The target is glutathione S-transferase.

Target sequence: MAPKLYCTKESGNCYKVRLLASFLDLQLDQVEVDFFNIQHRSPEFLAINPRGELPTLVDEGKVFNDSSVILVYLAGTNPDPSSKTVPSSYWSSDVVEQASIVDWLAFTASWIQFGLSKARAIVSFNWPADASEETLTEAKNRGMKSLEILEKRLEKEQWLALARPTVADVSVFVYVALAHMGDISLDPYPAVKAWIERIQGLPRFIPLDGLDKAMHQR

Starting binder sequence: MTREEKLEMLRKVLQSPGFLGLSPEEAKEEFKEIQKLSDEDLDETYDEIIEIYDMLGEDFQRII

Folding the sequences together gives this model.
């Protein structure tokens, strides 16, 4: 049976999972959870995932929560479409390579989450509605620092963790590509822009359509 | 909070995209109706809307 992904269409973290699945030519059974109507906290959903988090993956009776965990699981248990090898090329069986990939997953969960993602929430979603100028400035500064870290890495490397695209690139990509939604320009970061174009050129890339519109499909 | 402060907060909150399943146009119309409320009805409406908004709280940034 196809893995079941509980998701909401406005979520960049849910998009990460859809993007990886598409790169792997992997079918997902997608179930929309009405986040804006608090259905992620319904008794029915909490019975599946007590944290009430999206995305949530259910596969072979196992529940995975957090986008980074889901990316590792899917990339590690499914074949590469071209080589048919497991783990896919988006993961690795080598512990040193795994550590390099996880470094960027941690970067996403900290630097990106509280920078670019937070700036997007404030500017494009008006959340929280009473965010101070100081709070937004701090998010933008962390976002720009994150982009500086990425720029320096990508001046020397084509991909973030390894000499090929991995879940590190998939994880970091989404909120970087949406930086404009937080009023953060990518113009100062040409290596980041080139890396975005490389990701968009990968086979089976799916567009970010719908994520750049805050009141989409309601 | 004054009536004016409550109304300003509700105006900002209702403009949050997707909130309560409202389009931007529906949010504006909802706010117009809220402006007509008595002080007592406004207080009740404020408490209800802010409770829902707070439940989306840190979930919003972490999920969306």
């Amino acid at each position: 049976m196809a893995p079941k992904l509980y998701c909401t269409k406005e979520s960049g973290n849910c998009y990460k999972v859809r993007l990886l699945a598409s790169f792997l030519d992997l079918q997902l059974d997608q179930v929309e959870v009405d986040f804006f109507n608090i259905q992620h906290r319904s008794p029915e959903f909490l019975a599946i995932n007590p944290r009430g988090e999206l995305p949530t993956l259910v596969d072979e009776g196992k529940v995975f929560n957090d986008s980074s965990v889901i990316l590792v699981y899917l990339a590690g248990t499914n074949p590469d479409p071209s080589s048919k090898t497991v783990p896919s090329s988006y993961w690795s069986s080598d512990v040193v390579e795994q550590a390099s990939i996880v470094d960027w997953l941690a970067f996403t969960a900290s630097w990106i989450q509280f920078g670019l993602s937070k700036a997007r929430a404030i500017v494009s979603f008006n959340w929280p509605a009473d965010a101070s100028e100081e709070t937004l400035t701090e998010a933008k500064n962390r976002g720009m620092k994150s982009l500086e870290i990425l720029e320096k890495r990508l001046e020397k490397e084509q991909w973030l963790a390894l000499a090929r695209p991995t879940v590190a690139d998939v994880s970091v990509f989404v909120y970087v590509a949406l930086a404009h939604m937080g009023d953060i320009s990518l113009d100062p970061y040409p290596a980041v822009k080139a890396w975005i174009e490389r990701i968009q050129g990968l086979p089976r890339f799916i567009p970010l359509d719908g994520l750049d519109k805050a009141m989409h499909q309601r | 909070m004054t009536r004016e402060e409550k109304l300003e907060m509700l105006r900002k909150v209702l403009q949050s995209p997707g909130f309560l399943g409202l389009s931007p146009e529906e949010a504006k119309e909802e706010f117009k109706e809220i402006q007509k409320l008595s002080d007592e009805d406004l207080d009740e409406t404020y408490d209800e809307i802010i409770e829902i908004y707070d439940m989306l709280g840190e979930d919003f940034q972490r999920i969306i």

All structures and binding outcomes here come from computational prediction, and none has been measured.

Does changing the binder's Met9 to Asn, Phe60 to Met and Arg62 to Gly undermine what the starting design does well?

Yes, predicted binding falls, and the starting design remains the current lead. Phe60, in the third helix, had nestled among the target's Phe35, Phe36, Ala121, Phe125 and Trp127, while Arg62 formed a salt bridge with target Glu53. Removing that ring and that charge plausibly costs more than replacing the peripheral Met9, but the mutant cannot be placed reliably on the target.

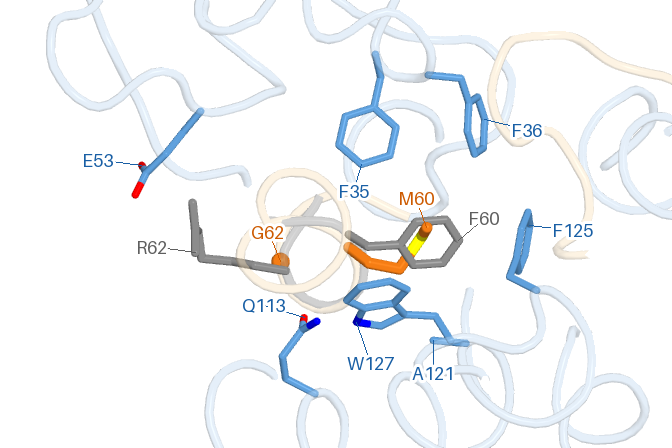
Phe60 to Met and Arg62 to Gly near target Phe35, Glu53 and Trp127, with old side chains gray, new ones orange and target residues blue. Each close-up shows one of several predicted models, with close polar atoms joined by dashes; the text counts only contacts that most of the models share.

Is it worth mutating the binder's Met9 to Phe, Phe19 to Met and Asp59 to Met?

Probably not; binding is predicted to fall sharply, and no dependable binding arrangement emerges. Met9 and Phe19 only grazed the target, whereas Asp59 had a hydrogen bond to its His40 and a salt bridge with its Arg41. Methionine cannot reproduce that polar pairing, which makes position 59 the likeliest culprit.

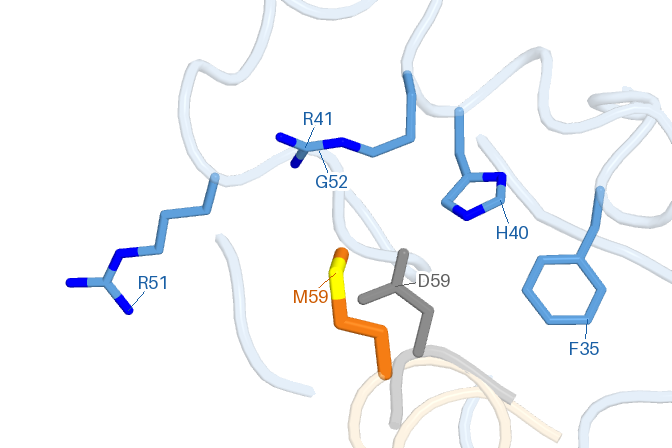
Asp59 to Met beside target Phe35, His40 and Arg41.

Should a binder with Leu20 to Gly and Leu56 to Met be considered a downgrade from the current lead?

No, it is predicted to be a lateral move, and it is not adopted. Loop position 20 only skims the target with either residue. Met56 keeps leucine's contacts with target Phe35 and Ile38 and reaches Trp127, though binder Asp59 slips off Phe35. One flexible hydrophobic side chain seems able to stand in for another here.

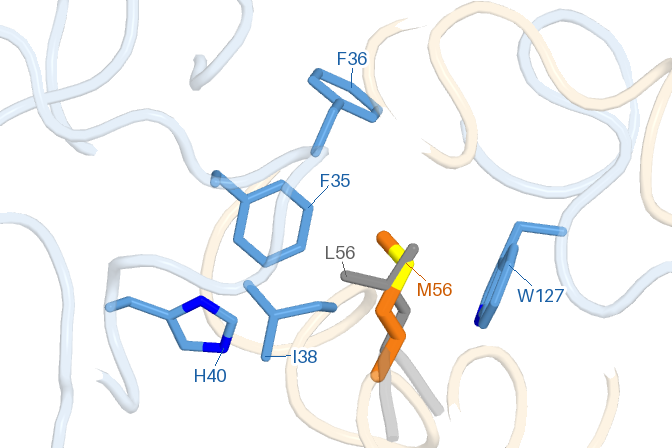
Leu56 to Met among target Phe35, Ile38 and Trp127.

Do Gly57 to Ala and Ile64 to Phe in the binder undermine the current lead?

No, they are predicted to build on it, and both are carried forward. Ala57 trades glycine's backbone hydrogen bond to target Trp127 for packing against Trp127 and Pro128, and alanine generally steadies a helix. At the binder's tip, Phe64 leaves target Phe125 and reaches Thr8, staying against Glu10, Phe35 and Phe36. Its backbone still bonds to Gly12, Arg120 and Tyr175. Either mutation could be responsible.

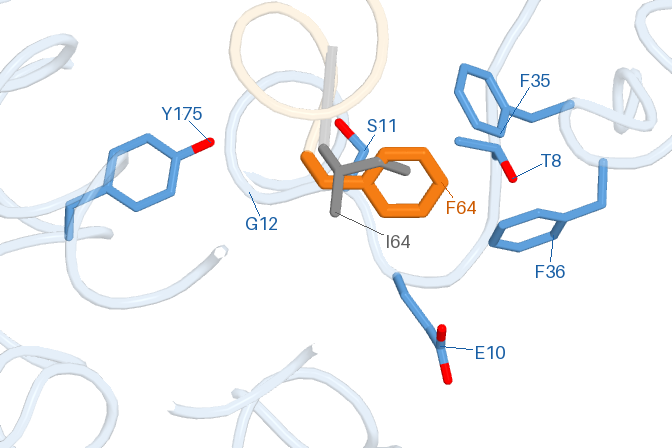
Ile64 to Phe beside target Thr8, Glu10, Phe35 and Phe36.

Would the binder benefit from Gln61 to Glu?

Probably not; weaker binding is expected. Glu61 gains a salt bridge with target Lys118, but loses contact with Phe114 and the side-chain hydrogen bond to the backbone of Gln113. A carboxylate is costly to strip of water, and the salt bridge may not repay that cost in this partly hydrophobic spot.

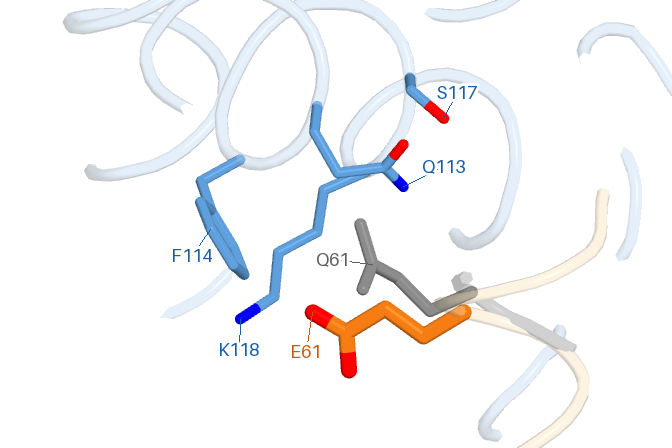
Gln61 to Glu near target Gln113, Phe114 and Lys118.

Is a binder carrying Gln15 to Asn and Asp59 to Ser a downgrade?

Yes, the prediction puts it below the current lead. Position 15, in the first helix, merely brushes target Asn126 either way. Ser59 still touches target Phe35 but gives up the His40 hydrogen bond and the Arg41 salt bridge. Serine is probably too short, and it lacks the charge.

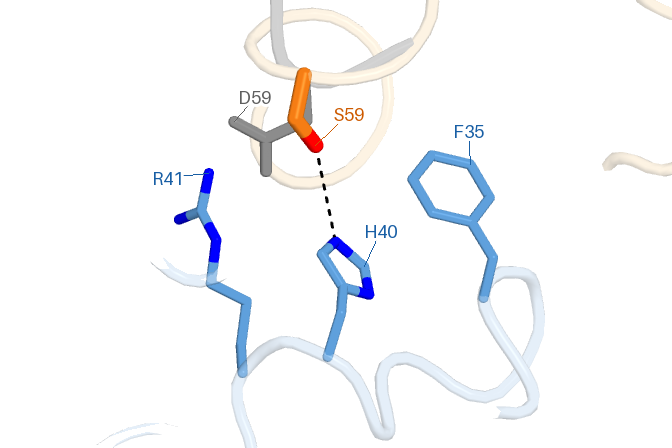
Asp59 to Ser facing target Phe35, His40 and Arg41.

Does mutating the binder's Leu56 to Lys and Phe60 to Tyr weaken its modelled hold on the target?

Yes, severely, and the predicted placement becomes unreliable. Leu56 had rested on the target's Phe35, Ile38 and Trp127, and Phe60 sat in the neighboring aromatic cluster. This step brings a charge and a hydroxyl to a greasy surface, where either might struggle to find a polar partner.

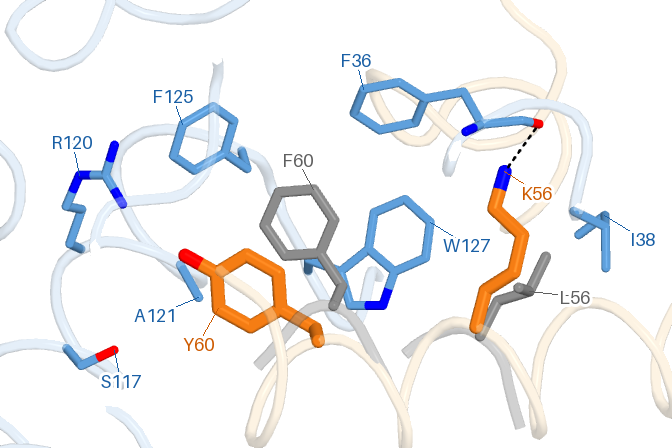
Phe60 to Tyr and Leu56 to Lys near target Phe36, Ile38, Phe125 and Trp127.

Is Pro17 to Ser in the binder worth making?

Probably, yes. A gain in binding is predicted, and Ser17 joins the current lead. Proline in this loop touched target Met215 and made a backbone hydrogen bond to Trp127. Serine keeps both, settles against Phe125, and bonds to that residue's backbone through its own backbone and its hydroxyl. Proline has neither a backbone NH nor a hydroxyl, so these new bonds likely explain the gain.

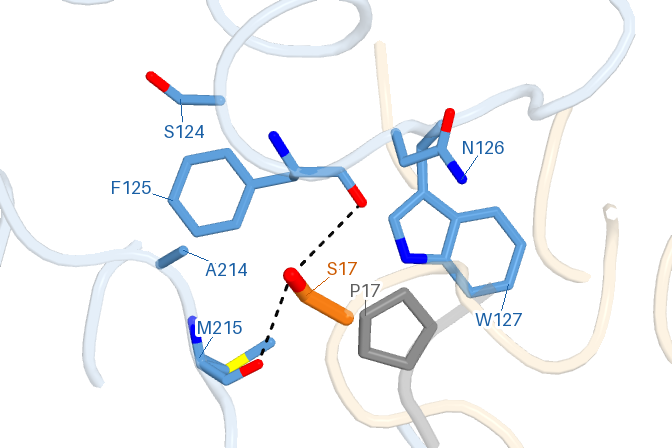
Pro17 to Ser alongside target Phe125, Trp127 and Met215.

Would Asp59 to Glu with Ile63 to Val count as a downgrade for the binder?

No, the prediction is essentially level, so the current lead stays. Glu59 preserves the bonds to target His40 and Arg41, and the smaller Val63 still lies against target Phe35 and Leu54. Binder Arg62 loses its salt bridge with target Glu53 at no evident net cost. Both mutations conserve their chemistry, which may be why they are tolerated.

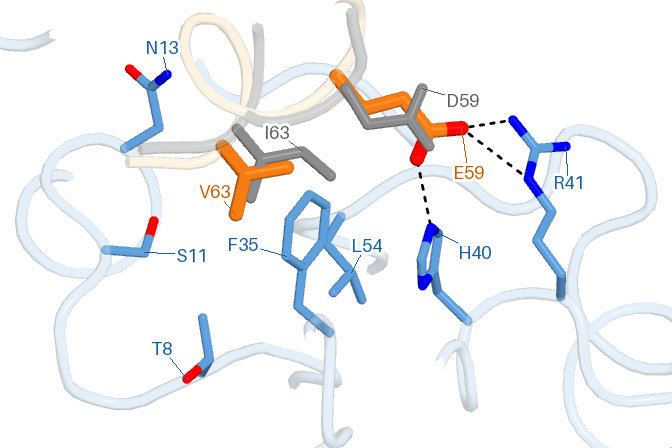
Ile63 to Val and Asp59 to Glu near target Phe35, His40, Arg41 and Leu54.

Do the binder mutations Ser16 to Thr, Gln61 to Glu and Phe64 to Tyr undercut the current lead?

Yes, a large drop in binding is predicted. Thr16 loses serine's hydrogen bond to the backbone of target Asn126, and neighboring Ser17 loses its backbone bond to target Phe125, suggesting that the branched side chain disturbs the loop. Glu61 repeats a mutation that was unfavorable alone. Tyr64 adds a hydrogen bond to target Thr8, which does not rescue the combination.

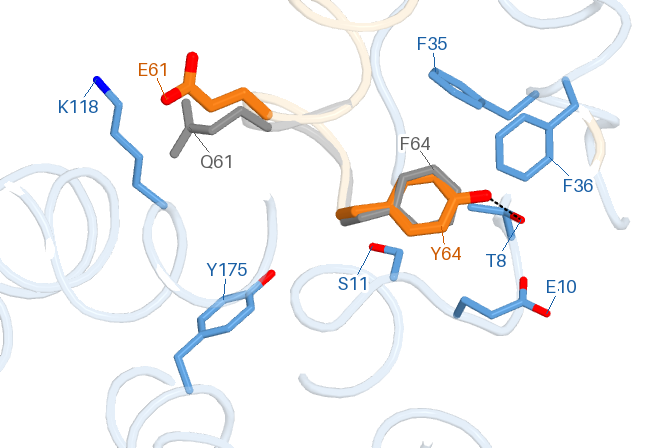
Phe64 to Tyr and Gln61 to Glu near target Thr8, Phe36 and Lys118.

Does it pay to mutate the binder's Ala57 to Gly and Ile63 to Met?

Probably not; binding is predicted to decline. Without its methyl group, position 57 hardly reaches target Trp127, and glycine may loosen the helix. Met63 retains target Phe35 and Leu54 and extends to His40 and Glu53. Touching more of the target evidently need not help, though this step cannot separate the two effects.

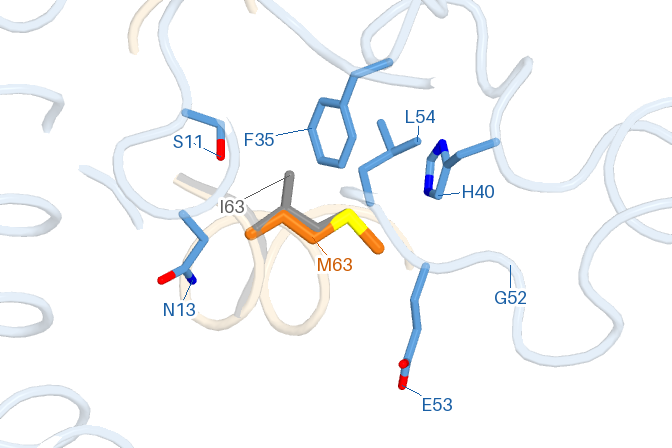
Ile63 to Met among target Phe35, His40, Glu53 and Leu54.

Should Met9 to Tyr, Met55 to Ile and Gln61 to Met be considered a downgrade for the binder?

No, they are a predicted upgrade, and all three enter the current lead. Tyr9 lies against target Asp130 as methionine did, while Ile55 keeps target Arg41 and adds Ile38. Met61 gives up the side-chain hydrogen bond to target Gln113 but packs against Phe114 as well as Lys118. Binder Glu58 also gains a salt bridge with target Arg41. Better hydrophobic contact may contribute, but no single mutation can be credited.

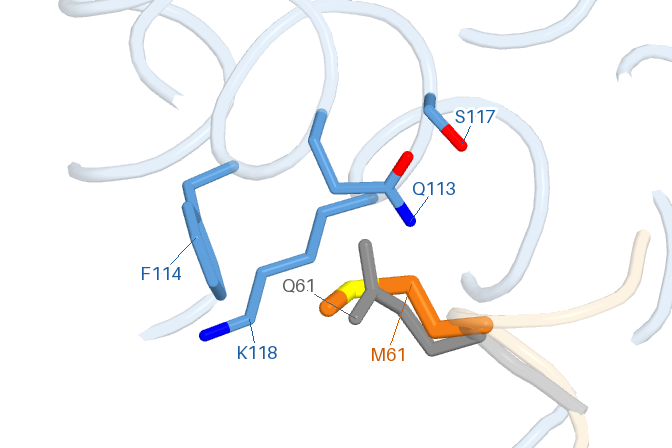
Gln61 to Met beside target Gln113, Phe114 and Lys118.

Does Phe60 to Ile undermine what the binder already does well?

Yes, predicted binding weakens. Ile60 still meets target Phe35 and Trp127 but falls short of Ala121, Phe125 and Met215, and binder Ser17 loses its side-chain bond to the Phe125 backbone. Since this mutation stands alone, it suggests that hydrophobicity is not enough and that the pocket suits a broad, flat ring.

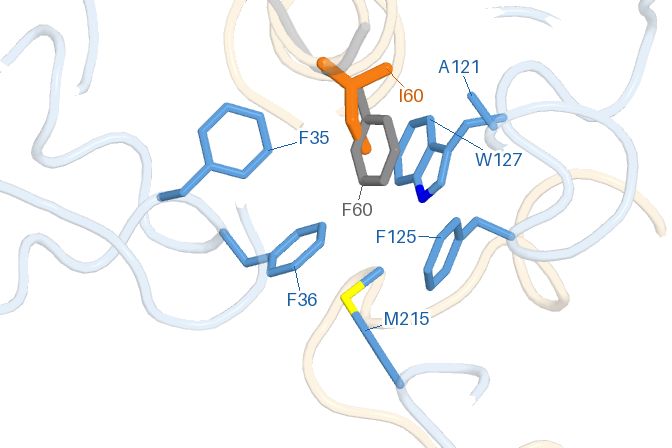
Phe60 to Ile among target Phe35, Ala121, Phe125, Trp127 and Met215.

Are Tyr9 to His, Phe19 to Ile and Phe64 to Tyr worthwhile for the binder?

Probably not; a loss of binding is expected. His9 draws back from target Asp130, while Ile19 preserves the contact with target Trp127. Tyr64 again bonds to target Thr8, but both it and binder Phe60 lose touch with target Met215, and the salt bridge from binder Glu58 disappears. These scattered changes point to no clear cause.

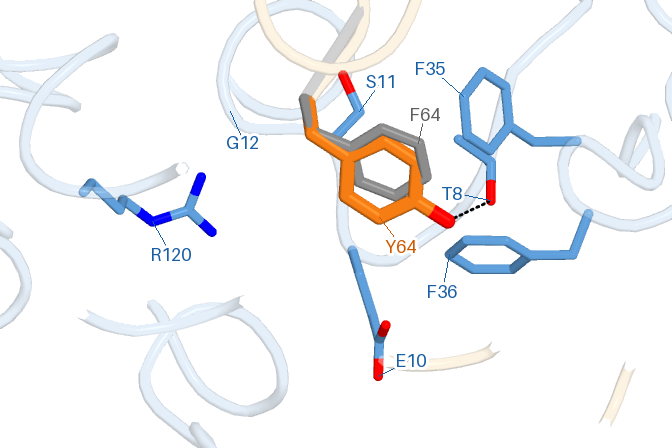
Phe64 to Tyr near target Thr8, Glu10, Phe35 and Phe36.

Is the binder downgraded by Ser16 to Thr, Ser17 to Pro and Phe64 to Ile?

Yes, by a wide predicted margin. Thr16 again lacks the bond to target Asn126, and Pro17 forfeits the hydrogen bonds to target Phe125 and Trp127. Ile64 keeps its backbone anchors but trades target Thr8 and Met215 for Ser11 and Phe125. Losing the loop's bonds probably matters, although this step also undoes the aromatic tip.

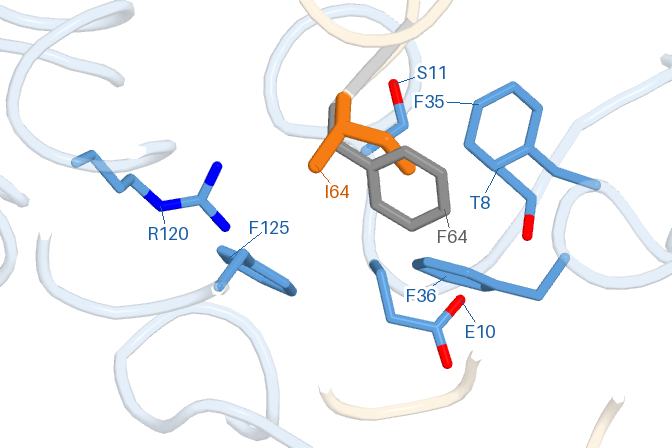
Phe64 to Ile near target Thr8, Ser11, Phe35 and Phe125.

Do Phe60 to Ile, Ile63 to Leu and Phe64 to Leu in the binder undermine the current lead?

Yes, binding is predicted to weaken. Ile60, already unfavorable alone, again misses target Ala121, Phe125 and Met215. Leu63 keeps target Phe35 and Leu54 while shifting from His40 toward Thr8. Leu64 holds its backbone bonds but leaves target Phe35 and Phe36 for Ala121 and Phe125, apparently moving into space that the Phe60 ring vacated without making up for it.

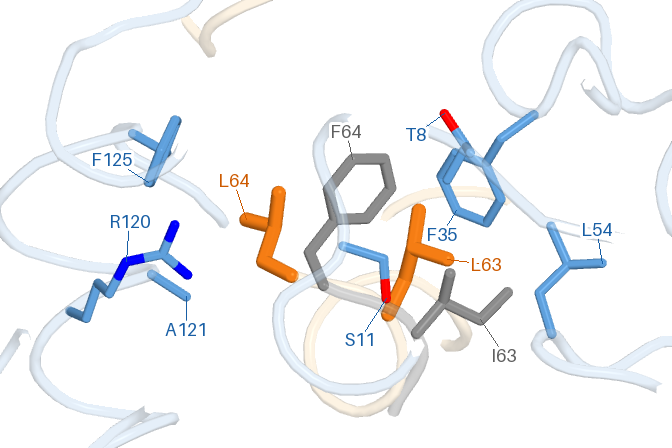
Phe64 to Leu and Ile63 to Leu near target Thr8, Phe35, Leu54 and Phe125.

The best design overall carries Met9 to Tyr, Pro17 to Ser, Met55 to Ile, Gly57 to Ala, Gln61 to Met and Ile64 to Phe. It is predicted to bind far better than the starting design, with a confidently modelled interface.

Final binder sequence: MTREEKLEYLRKVLQSSGFLGLSPEEAKEEFKEIQKLSDEDLDETYDEIIEIYDILAEDFMRIF

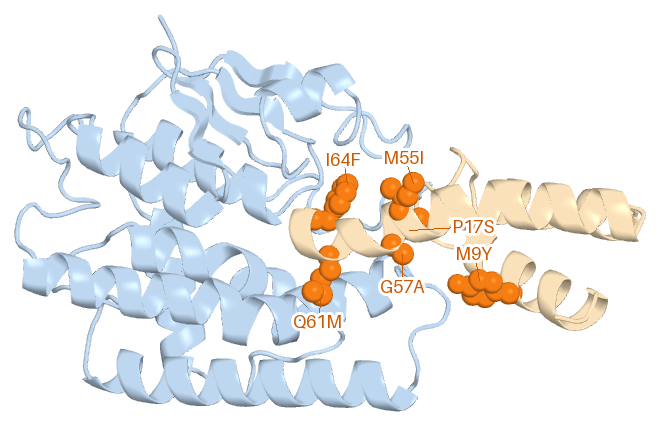
The final complex, with the target pale blue, the binder pale orange and side chains that differ from the start as orange spheres.

What does this target want from a binder?

The predictions favor a third helix and tip that fill the target's aromatic surface around Phe35, Phe36, Phe125 and Trp127. That means phenylalanine at binder position 60, hydrophobic side chains at 55, 56 and 63, and alanine at 57. Phenylalanine also appears best at 64, whose backbone bonds to target Gly12, Arg120 and Tyr175. An acid at 59 pairs with target His40 and Arg41, an uncharged residue suits 61, and serines at 16 and 17 fasten the loop to the target's backbone.

Isoleucine at 60, glutamate at 61 and proline at 17 are each disfavored in a direct comparison. Threonine at 16, lysine at 56, glycine at 62, tyrosine at 60 or 64 and loss of the acid at 59 also look best avoided, though those predictions rest on combined mutations.